User: A tyrosine on one of my target's strands lies against a cluster of aromatic and aliphatic binder side chains. The target is a DUF3303 domain-containing protein from the Terrabacteria group, and the design is a 92-residue minibinder.

Target: MLWYCRFRWHENTRAEDVRRRVLEQHEAGTNKPDKIRGWYNLAGGGSGFLLVDTDDPHELTDLLQPYMDLVSWDVHAIYELRYQQMIDEFRQQLQATA

Starting binder: SNLDDYDITVDVFYIGYDEDTGILTIVIQIGVYDNVFIFEAEIDEDGDEDITVWGFNEVEPDIEDVDPDEFNVSLAAAVEVFEERLADILSQ

Predicted complex (target, then binder):
Amino acid sequence: MLWYCRFRWHENTRAEDVRRRVLEQHEAGTNKPDKIRGWYNLAGGGSGFLLVDTDDPHELTDLLQPYMDLVSWDVHAIYELRYQQMIDEFRQQLQATA
Amino acid sequence: SNLDDYDITVDVFYIGYDEDTGILTIVIQIGVYDNVFIFEAEIDEDGDEDITVWGFNEVEPDIEDVDPDEFNVSLAAAVEVFEERLADILSQ
């Protein structure tokens, strides 16, 4: 199951604190890099999201909880959509008859 | 345009070029009403695009309970916005 995990830094969170925490969790083995499908940060900083692939909600909690003093999380189950198949279907329905 | 009547948000999360592979990666999130779509595009040096899309609803956690017609209309709008924004990014 794939999870969209949106994070937003708290107002008092500093970039140095985030970098230090990420390294601490990496060395502790709690970041679970084999479960992270993607990790994206807004160019201006202060927010972003993880894509986490897990069937175990405790594993998801264990990955996110160590950061909760630095960030707030908003978590959604997400569904892969077949992009090229959808484009082909839309062309048949809308643009192919124009 | 038909899209002027939609409640649409666009967030560009990532634009990154890997010099070792020559791959440009672009990640764009597009919301249409309560439906959210994440587009990940990987474009190689030949211009070949590998696009992955994910979707969710901000209000209804089970996608089976989301109105399929509204979701599909929202997705079609999101794809149109994505293609326009991707073309703008690539033209720079």
């Amino acid at each position: 199951m794939l999870w969209y995990c949106r994070f937003r830094w708290h107002e008092n969170t500093r970039a140095e604190d985030v970098r230090r925490r990420v390294l601490e969790q990496h060395e502790a083995g709690t970041n679970k890099p084999d479960k992270i499908r993607g990790w994206y940060n807004l160019a201006g900083g202060g927010s972003g999201f993880l894509l986490v692939d897990t069937d175990d909600p405790h594993e998801l909690t264990d990955l996110l909880q160590p950061y909760m003093d630095l960030v707030s999380w908003d978590v959604h189950a997400i569904y892969e959509l077949r992009y090229q198949q959808m484009i082909d279907e839309f062309r048949q329905q809308l643009q192919a008859t124009a | 345009s038909n899209l002027d009547d939609y409640d649409i948000t666009v967030d560009v999360f990532y634009i990154g070029y890997d010099e070792d592979t020559g791959i440009l990666t672009i990640v764009i999130q597009i919301g249409v009403y309560d439906n959210v779509f994440i587009f990940e595009a990987e474009i190689d040096e030949d211009g070949d695009e590998d696009i992955t899309v994910w979707g969710f609803n901000e209000v209804e956690p089970d996608i089976e309970d989301v109105d399929p017609d509204e979701f599909n209309v929202s997705l079609a709008a999101a794809v149109e916005v994505f293609e326009e924004r991707l073309a703008d990014i690539l033209s720079q």

How do they fit together?

Reply: That tyrosine is the target's Tyr40, which, with Phe49, meets the binder's Phe13 and Val27. The binder's fifth strand also pairs with the target's backbone at Tyr79 and Leu81, while its helix rests against the target's Tyr83. All structures and binding effects here are computed, not measured.

User: The first candidate is D11E+V12E, in the binder's first strand. Asp11 has no steady contact, and Val12 grazes the target's Leu42. Does this make the association less stable?

Reply: No, it is predicted to become more stable, and this is now the running best. Glu11 forms a salt bridge with the target's Arg6 and lies against Leu42, while Glu12 only brushes Leu42 and Ala43. The charge pair plausibly helps, though neither mutation is tested alone.

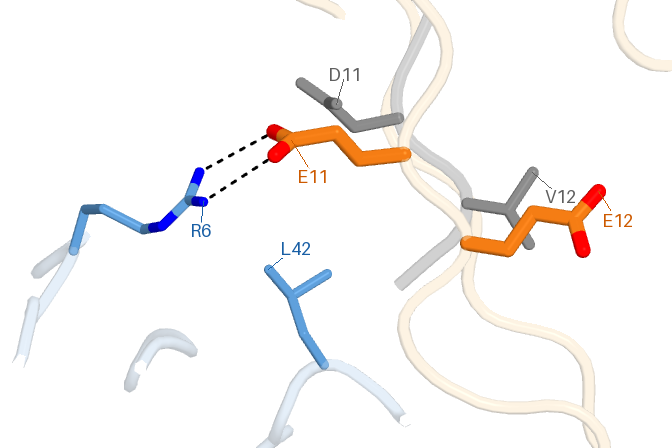
D11E+V12E beside the target's Arg6 and Leu42, with old side chains gray, new ones orange and target residues blue. Throughout, dashed lines are the polar contacts of just the one model drawn; only those that persist from model to model count as bonds in the text.

User: Val27, in the third strand, sits against the target's Tyr40 and Phe49, and loop residue Pro61 skims Tyr79. What is the net effect of V27E+P61L?

Reply: A large predicted loss, with no reliable bound arrangement. Burying a charge against aromatic rings could be costly, but losing the proline may matter too.

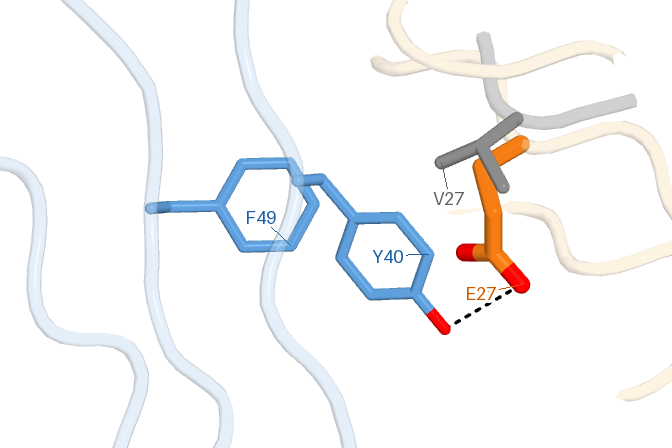
V27E with the target's Tyr40 and Phe49.

User: Phe56, in the fifth strand, covers the target's Tyr4, His76 and Ile78, while Pro61 and Ile63 lie by Tyr79. With F56L+P61R+I63V, does the binder hold on differently?

Reply: Yes, it is predicted to lose hold. Leu56 and Val63 keep the same partners, Arg61 finds none, and the binder's Glu40 loses its hydrogen bond to the target's Tyr40. Smaller side chains may fill the surface less well.

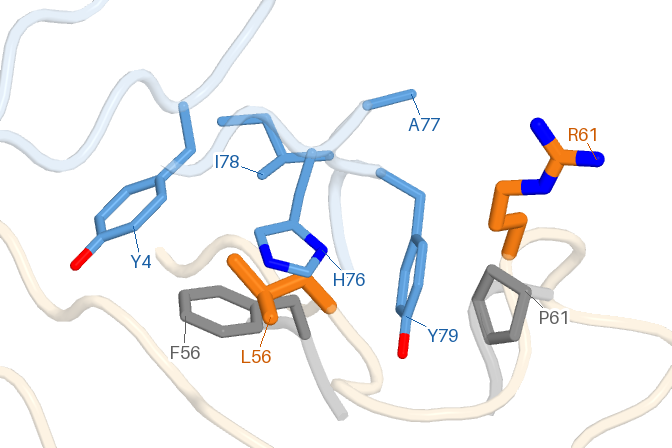
F56L and P61R near the target's Tyr4, His76, Ile78 and Tyr79.

User: Near Val27 and its aromatic partners, the binder's Gln29 hydrogen-bonds to the target's Tyr4, as Glu40 does to Tyr40. Should I expect V27T+Q29F+E40L to leave binding intact?

Reply: Expect a change for the worse. Thr27 touches only the target's Phe49, and Phe29 and Leu40 replace hydrogen bonds with nonpolar contact. The binder's Phe13 also loses Tyr40, Gly48 and Phe49, suggesting that the whole cluster is disturbed.

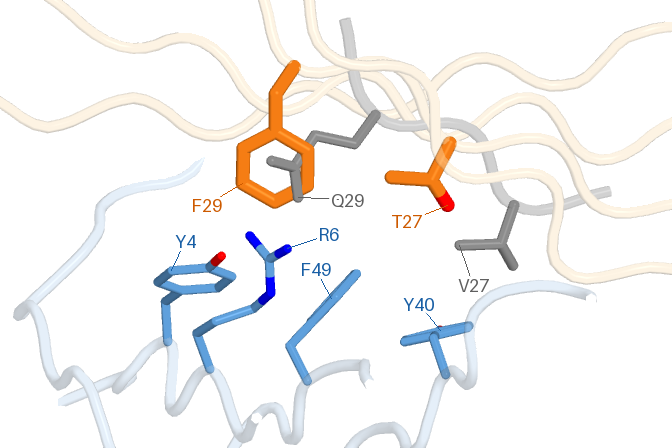
Q29F and V27T among the target's Tyr4, Arg6, Tyr40 and Phe49.

User: Would F56H alone, changing the ring over the target's Tyr4, His76 and Ile78, tighten or loosen the grip?

Reply: Loosen it, by the prediction. His56 meets the same residues, so the contacts offer little explanation. A smaller, more polar ring may suit this largely hydrophobic patch less well.

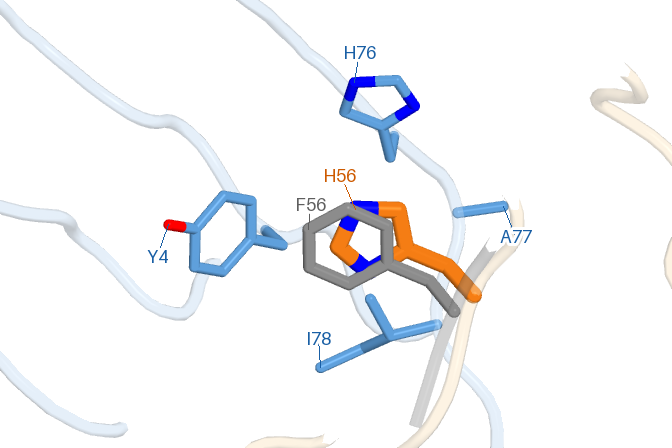
F56H against the target's Tyr4, His76 and Ile78.

User: Loop residue Asp62 hardly reaches the target's Tyr79. What is the expected affinity change for D62F?

Reply: None to speak of is predicted, so Asp62 stays. Phe62 makes equally little contact, probably because this position lies at the interface's margin.

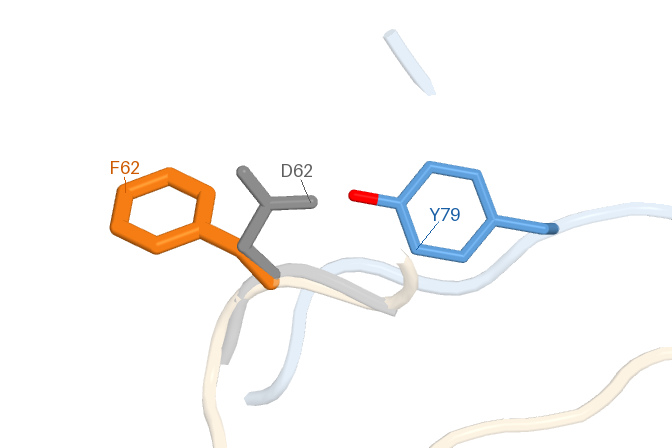
D62F near the target's Tyr79, with the old binder laid onto the new pose.

User: The binder's Glu11 pairs with Arg6, its Glu40 bonds to Tyr40, and its Ile63 leans on Tyr79. Does E11D+E40R+I63D make the association less stable?

Reply: Yes, it is predicted to become less stable. Asp11 keeps the salt bridge here, but Arg40 scarcely meets the target's Tyr40, and Asp63 leaves Tyr79. Those losses seem the likelier causes, and Arg40 may also sit poorly near the target's positive Arg37.

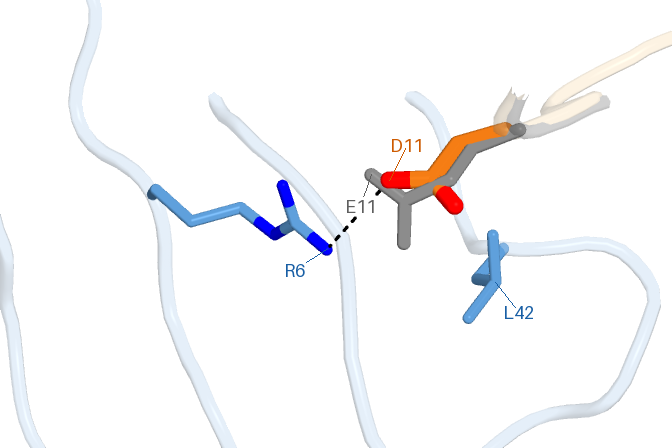
E11D beside the target's Arg6 and Leu42.

User: Consider Glu11 at the target's Arg6, Phe56 on its Tyr4 patch, and the binder's helical Glu83, which hydrogen-bonds to the target's Tyr83. What is the net effect of E11T+F56Y+E83S?

Reply: A large predicted loss, and the binder has no convincing placement. Threonine cannot form the salt bridge and serine may be too short for the hydrogen bond, but the blame cannot be divided.

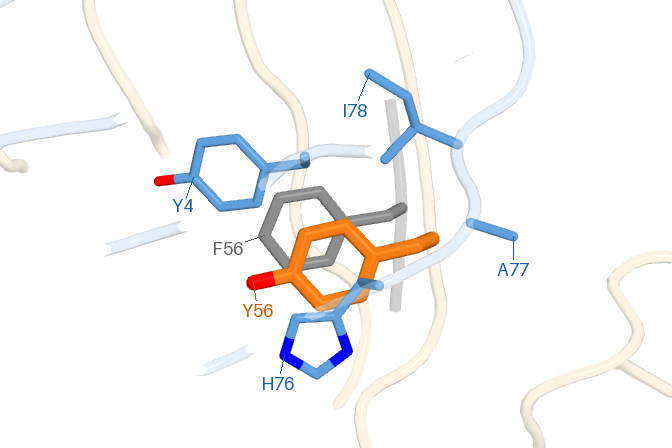
F56Y with the target's Tyr4, His76 and Ile78.

User: In the running best, loop residue Tyr14 only brushes the target's Tyr40. If we swap in Y14D, does the hold differ?

Reply: Yes, it is predicted to hold on far better, making this the running best. Asp14 forms a backbone hydrogen bond with the target's Asn41, and the binder's Glu12 forms another with Ala43. Since these are main-chain bonds, shedding the bulky ring may let the backbones settle together.

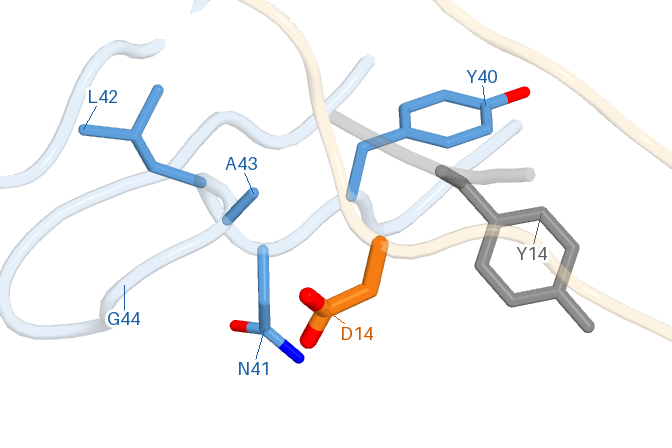
Y14D alongside the target's Tyr40, Asn41, Leu42 and Ala43.

User: Val53 bonds to the backbone of the target's Leu81 and touches Tyr83, Glu11 pairs with Arg6, and Asp62 skims Tyr79. Should E11Q+V53Y+D62M leave binding intact?

Reply: It is predicted to worsen it. Tyr53 keeps its bond and also reaches the target's Arg82, but Gln11 offers Arg6 only a neutral hydrogen bond. Met62 finds no partner, and the binder's Pro61 loses its backbone bond to Tyr79. The weakened polar links may outweigh the added contact.

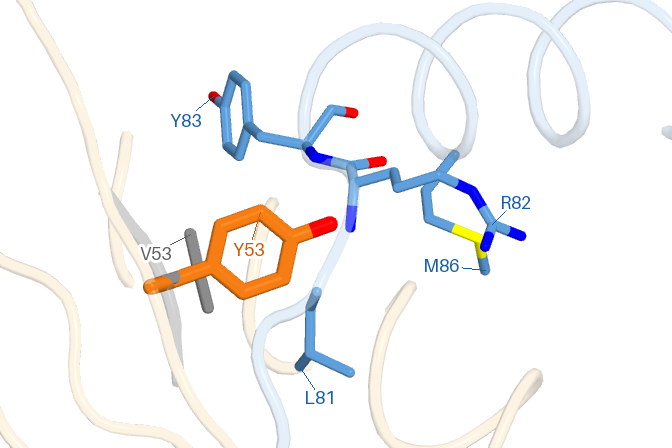
V53Y by the target's Leu81, Arg82 and Tyr83.

User: Helix residue Leu75 rests on the target's Leu81 and Phe90, and Phe56 on the Tyr4 patch. Would F56Y+L75Q tighten or loosen the grip?

Reply: Neither, in the prediction, so the running best stands. Tyr56 keeps the same partners, and Gln75 touches the target's Met86 instead. Tyrosine appears tolerable here, pointing to the other mutations in the E11T+F56Y+E83S loss.

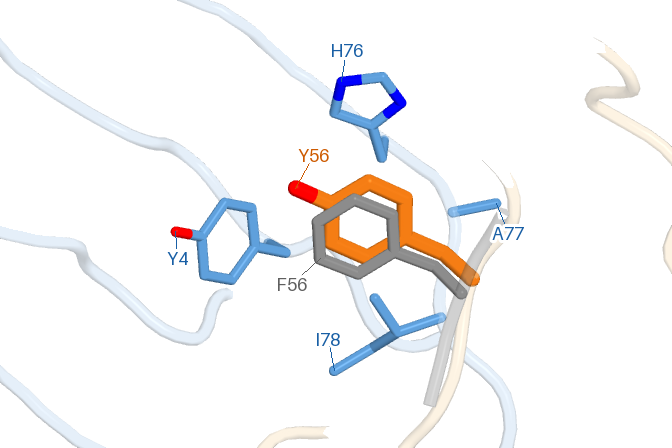
F56Y over the target's Tyr4, His76 and Ile78.

User: Phe13 nestles among the target's Tyr40, Asn41, Leu42, Gly48 and Phe49, and fourth-strand Ile38 touches Tyr4 and Phe49. What affinity change is expected for F13I+I38Q?

Reply: A large predicted decrease, with no dependable model of the complex. Losing a broad ring and putting a polar amide next to Phe49 could each undermine the hydrophobic cluster.

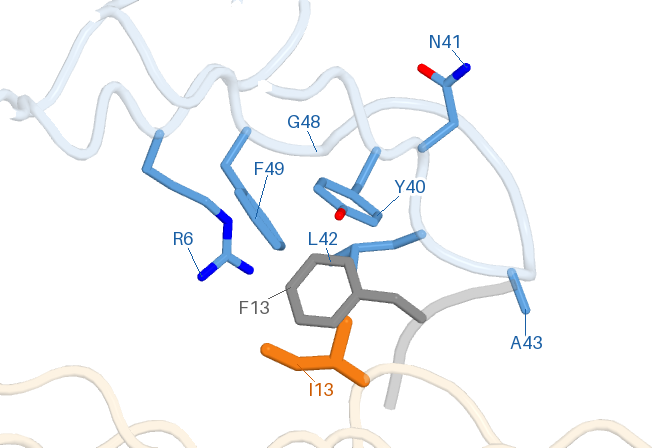
F13I among the target's Tyr40, Leu42, Gly48 and Phe49.

User: Phe71, in the helix, touches the target's Leu81, and Phe56 still covers Tyr4, His76 and Ile78. Does F56M+F71L make the association less stable?

Reply: No, predicted stability is about the same, and the pair is not kept. Met56 covers the same residues, perhaps because it is long, flexible and nonpolar. Leu71 loses Leu81, a contact that seems dispensable.

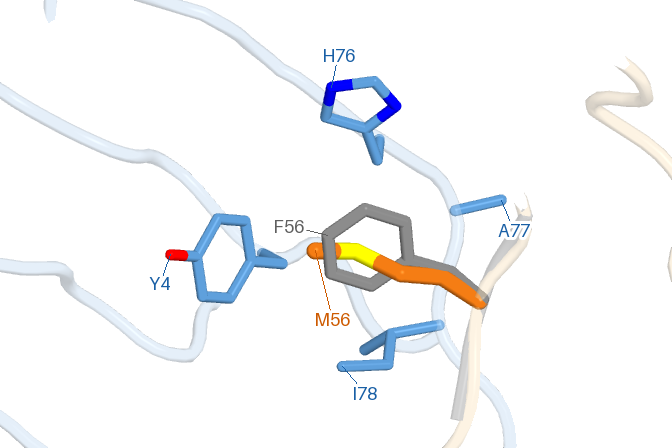
F56M against the target's Tyr4, His76 and Ile78.

User: Fifth-strand Trp54 spans the target's Leu2, Leu51, Ile78, Tyr79 and Glu80. Gly55 bonds to Tyr79's backbone, and Phe71 touches Leu81. What is the net effect of W54L+G55V+F71L?

Reply: A predicted net gain, so all three enter the running best. Leu54 retains tryptophan's partners, while Val55 keeps the backbone bond and meets Leu81, which Leu71 leaves. The binder's Glu40 gains a salt bridge with the target's Arg37 and lies against Tyr40. Valine favors strands more than glycine does and may firm up the pairing, though its share is not isolated.

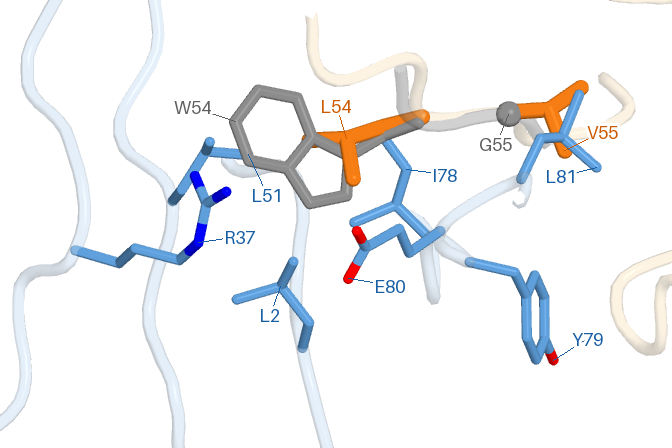
W54L and G55V along the target's Leu2, Leu51, Ile78, Tyr79 and Leu81.

User: Phe13 fills its cluster, Thr52 touches the target's Glu80, and the binder's Val79 meets the target's Tyr83. Does F13T+T52K+V79F alter the hold?

Reply: Yes, it is predicted to lose hold. Thr13 retains only the target's Tyr40, and Lys52 brings positive charge close to Arg37. Phe79 additionally reaches the target's Ile87, apparently too little to offset the thinner packing and likely repulsion.

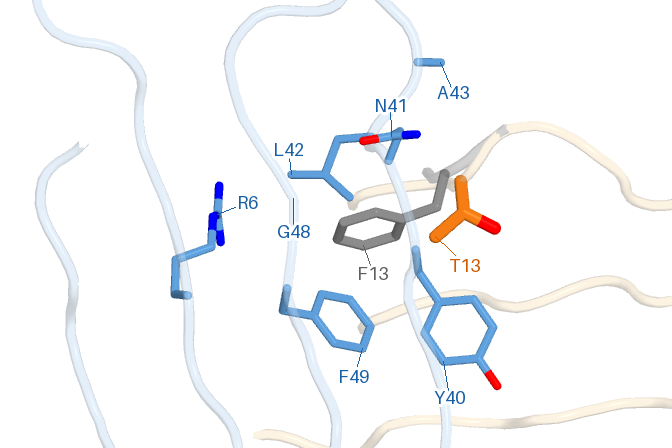
F13T with the target's Tyr40, Leu42, Gly48 and Phe49.

User: Glu12 bonds to the backbone of the target's Ala43, next to Phe13 and its cluster. Should I expect E12F+F13D to change binding?

Reply: Yes, the prediction is much worse. Phe12 loses that bond, Asp13 touches only the target's Leu42, and the binder's Val27 parts from Phe49. Neighboring strand side chains point opposite ways, so a ring at 12 probably cannot replace one at 13.

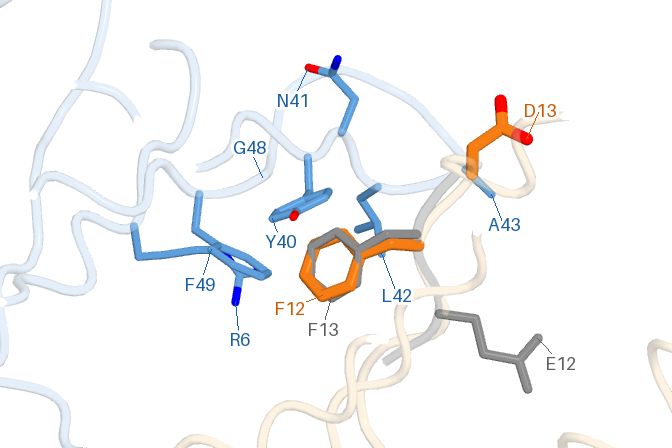
F13D and E12F near the target's Tyr40, Leu42, Ala43 and Phe49.

User: Loop residue Glu58 grazes the target's His76, and Phe13 sits between Tyr40 and Phe49. Would F13Y+E58F tighten or loosen the grip?

Reply: It is predicted to loosen it greatly. Tyr13 keeps all its partners and Phe58 settles against His76, so the contacts do not explain this. A buried hydroxyl might be costly, but position 58 could also be responsible.

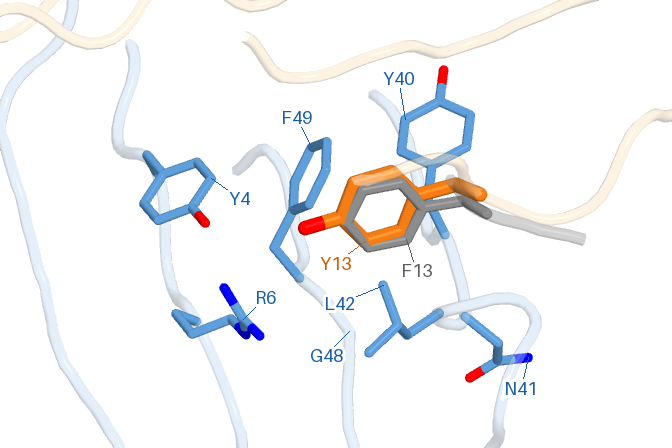
F13Y among the target's Tyr40, Leu42, Gly48 and Phe49.

User: Phe56 covers the target's Tyr4, His76 and Ile78, Glu58 skims His76, and Ile63 leans on Tyr79. What affinity change is expected for F56I+E58R+I63G?

Reply: A predicted decrease. Ile56 misses Ile78, and neither Arg58 nor Gly63 has a steady partner. The binder's Asn57 gains a backbone bond with the target's Ala77, but Pro61 loses its bond to Tyr79. Reduced hydrophobic cover is a plausible cause.

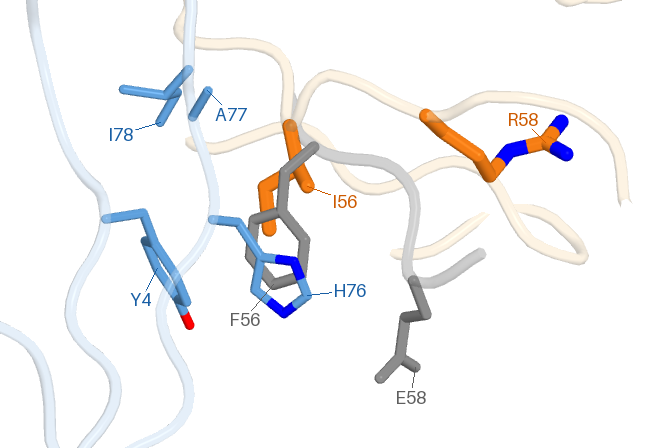
F56I and E58R near the target's Tyr4, His76 and Ile78.

User: Which design is best overall?

Reply: The one carrying D11E+V12E+Y14D+W54L+G55V+F71L. It is predicted to bind far better than the start, with a confidently modelled interface.

Final binder: SNLDDYDITVEEFDIGYDEDTGILTIVIQIGVYDNVFIFEAEIDEDGDEDITVLVFNEVEPDIEDVDPDELNVSLAAAVEVFEERLADILSQ

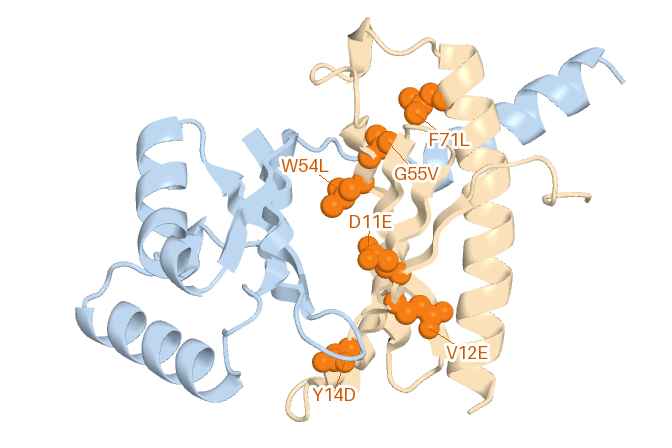
The whole final complex, with the target pale blue, the binder pale orange and side chains differing from the start as orange spheres.

User: What does this target want from a binder?

Reply: The predictions favor backbone pairing at two edges: binder positions 12 and 14 with the target's Ala43 and Asn41, and 53 and 55 with Leu81 and Tyr79. Aspartate at 14 has the clearest support, since most other mutations come in groups.

For packing, they favor the binder's Phe13, Val27 and Ile38 around the target's Phe49, compact Leu54 and Val55, and Ile63 on Tyr79. Position 56 suits phenylalanine, with tyrosine or methionine apparently tolerated. Acidic residues at binder positions 11 and 40 complement the target's Arg6 and Arg37, and Gln29 supplies a hydrogen bond to Tyr4.

They argue against histidine at 56, positive charge near the target's Arg37, polar groups in the hydrophobic cluster, and replacing Phe13, since every candidate that changes it fares worse.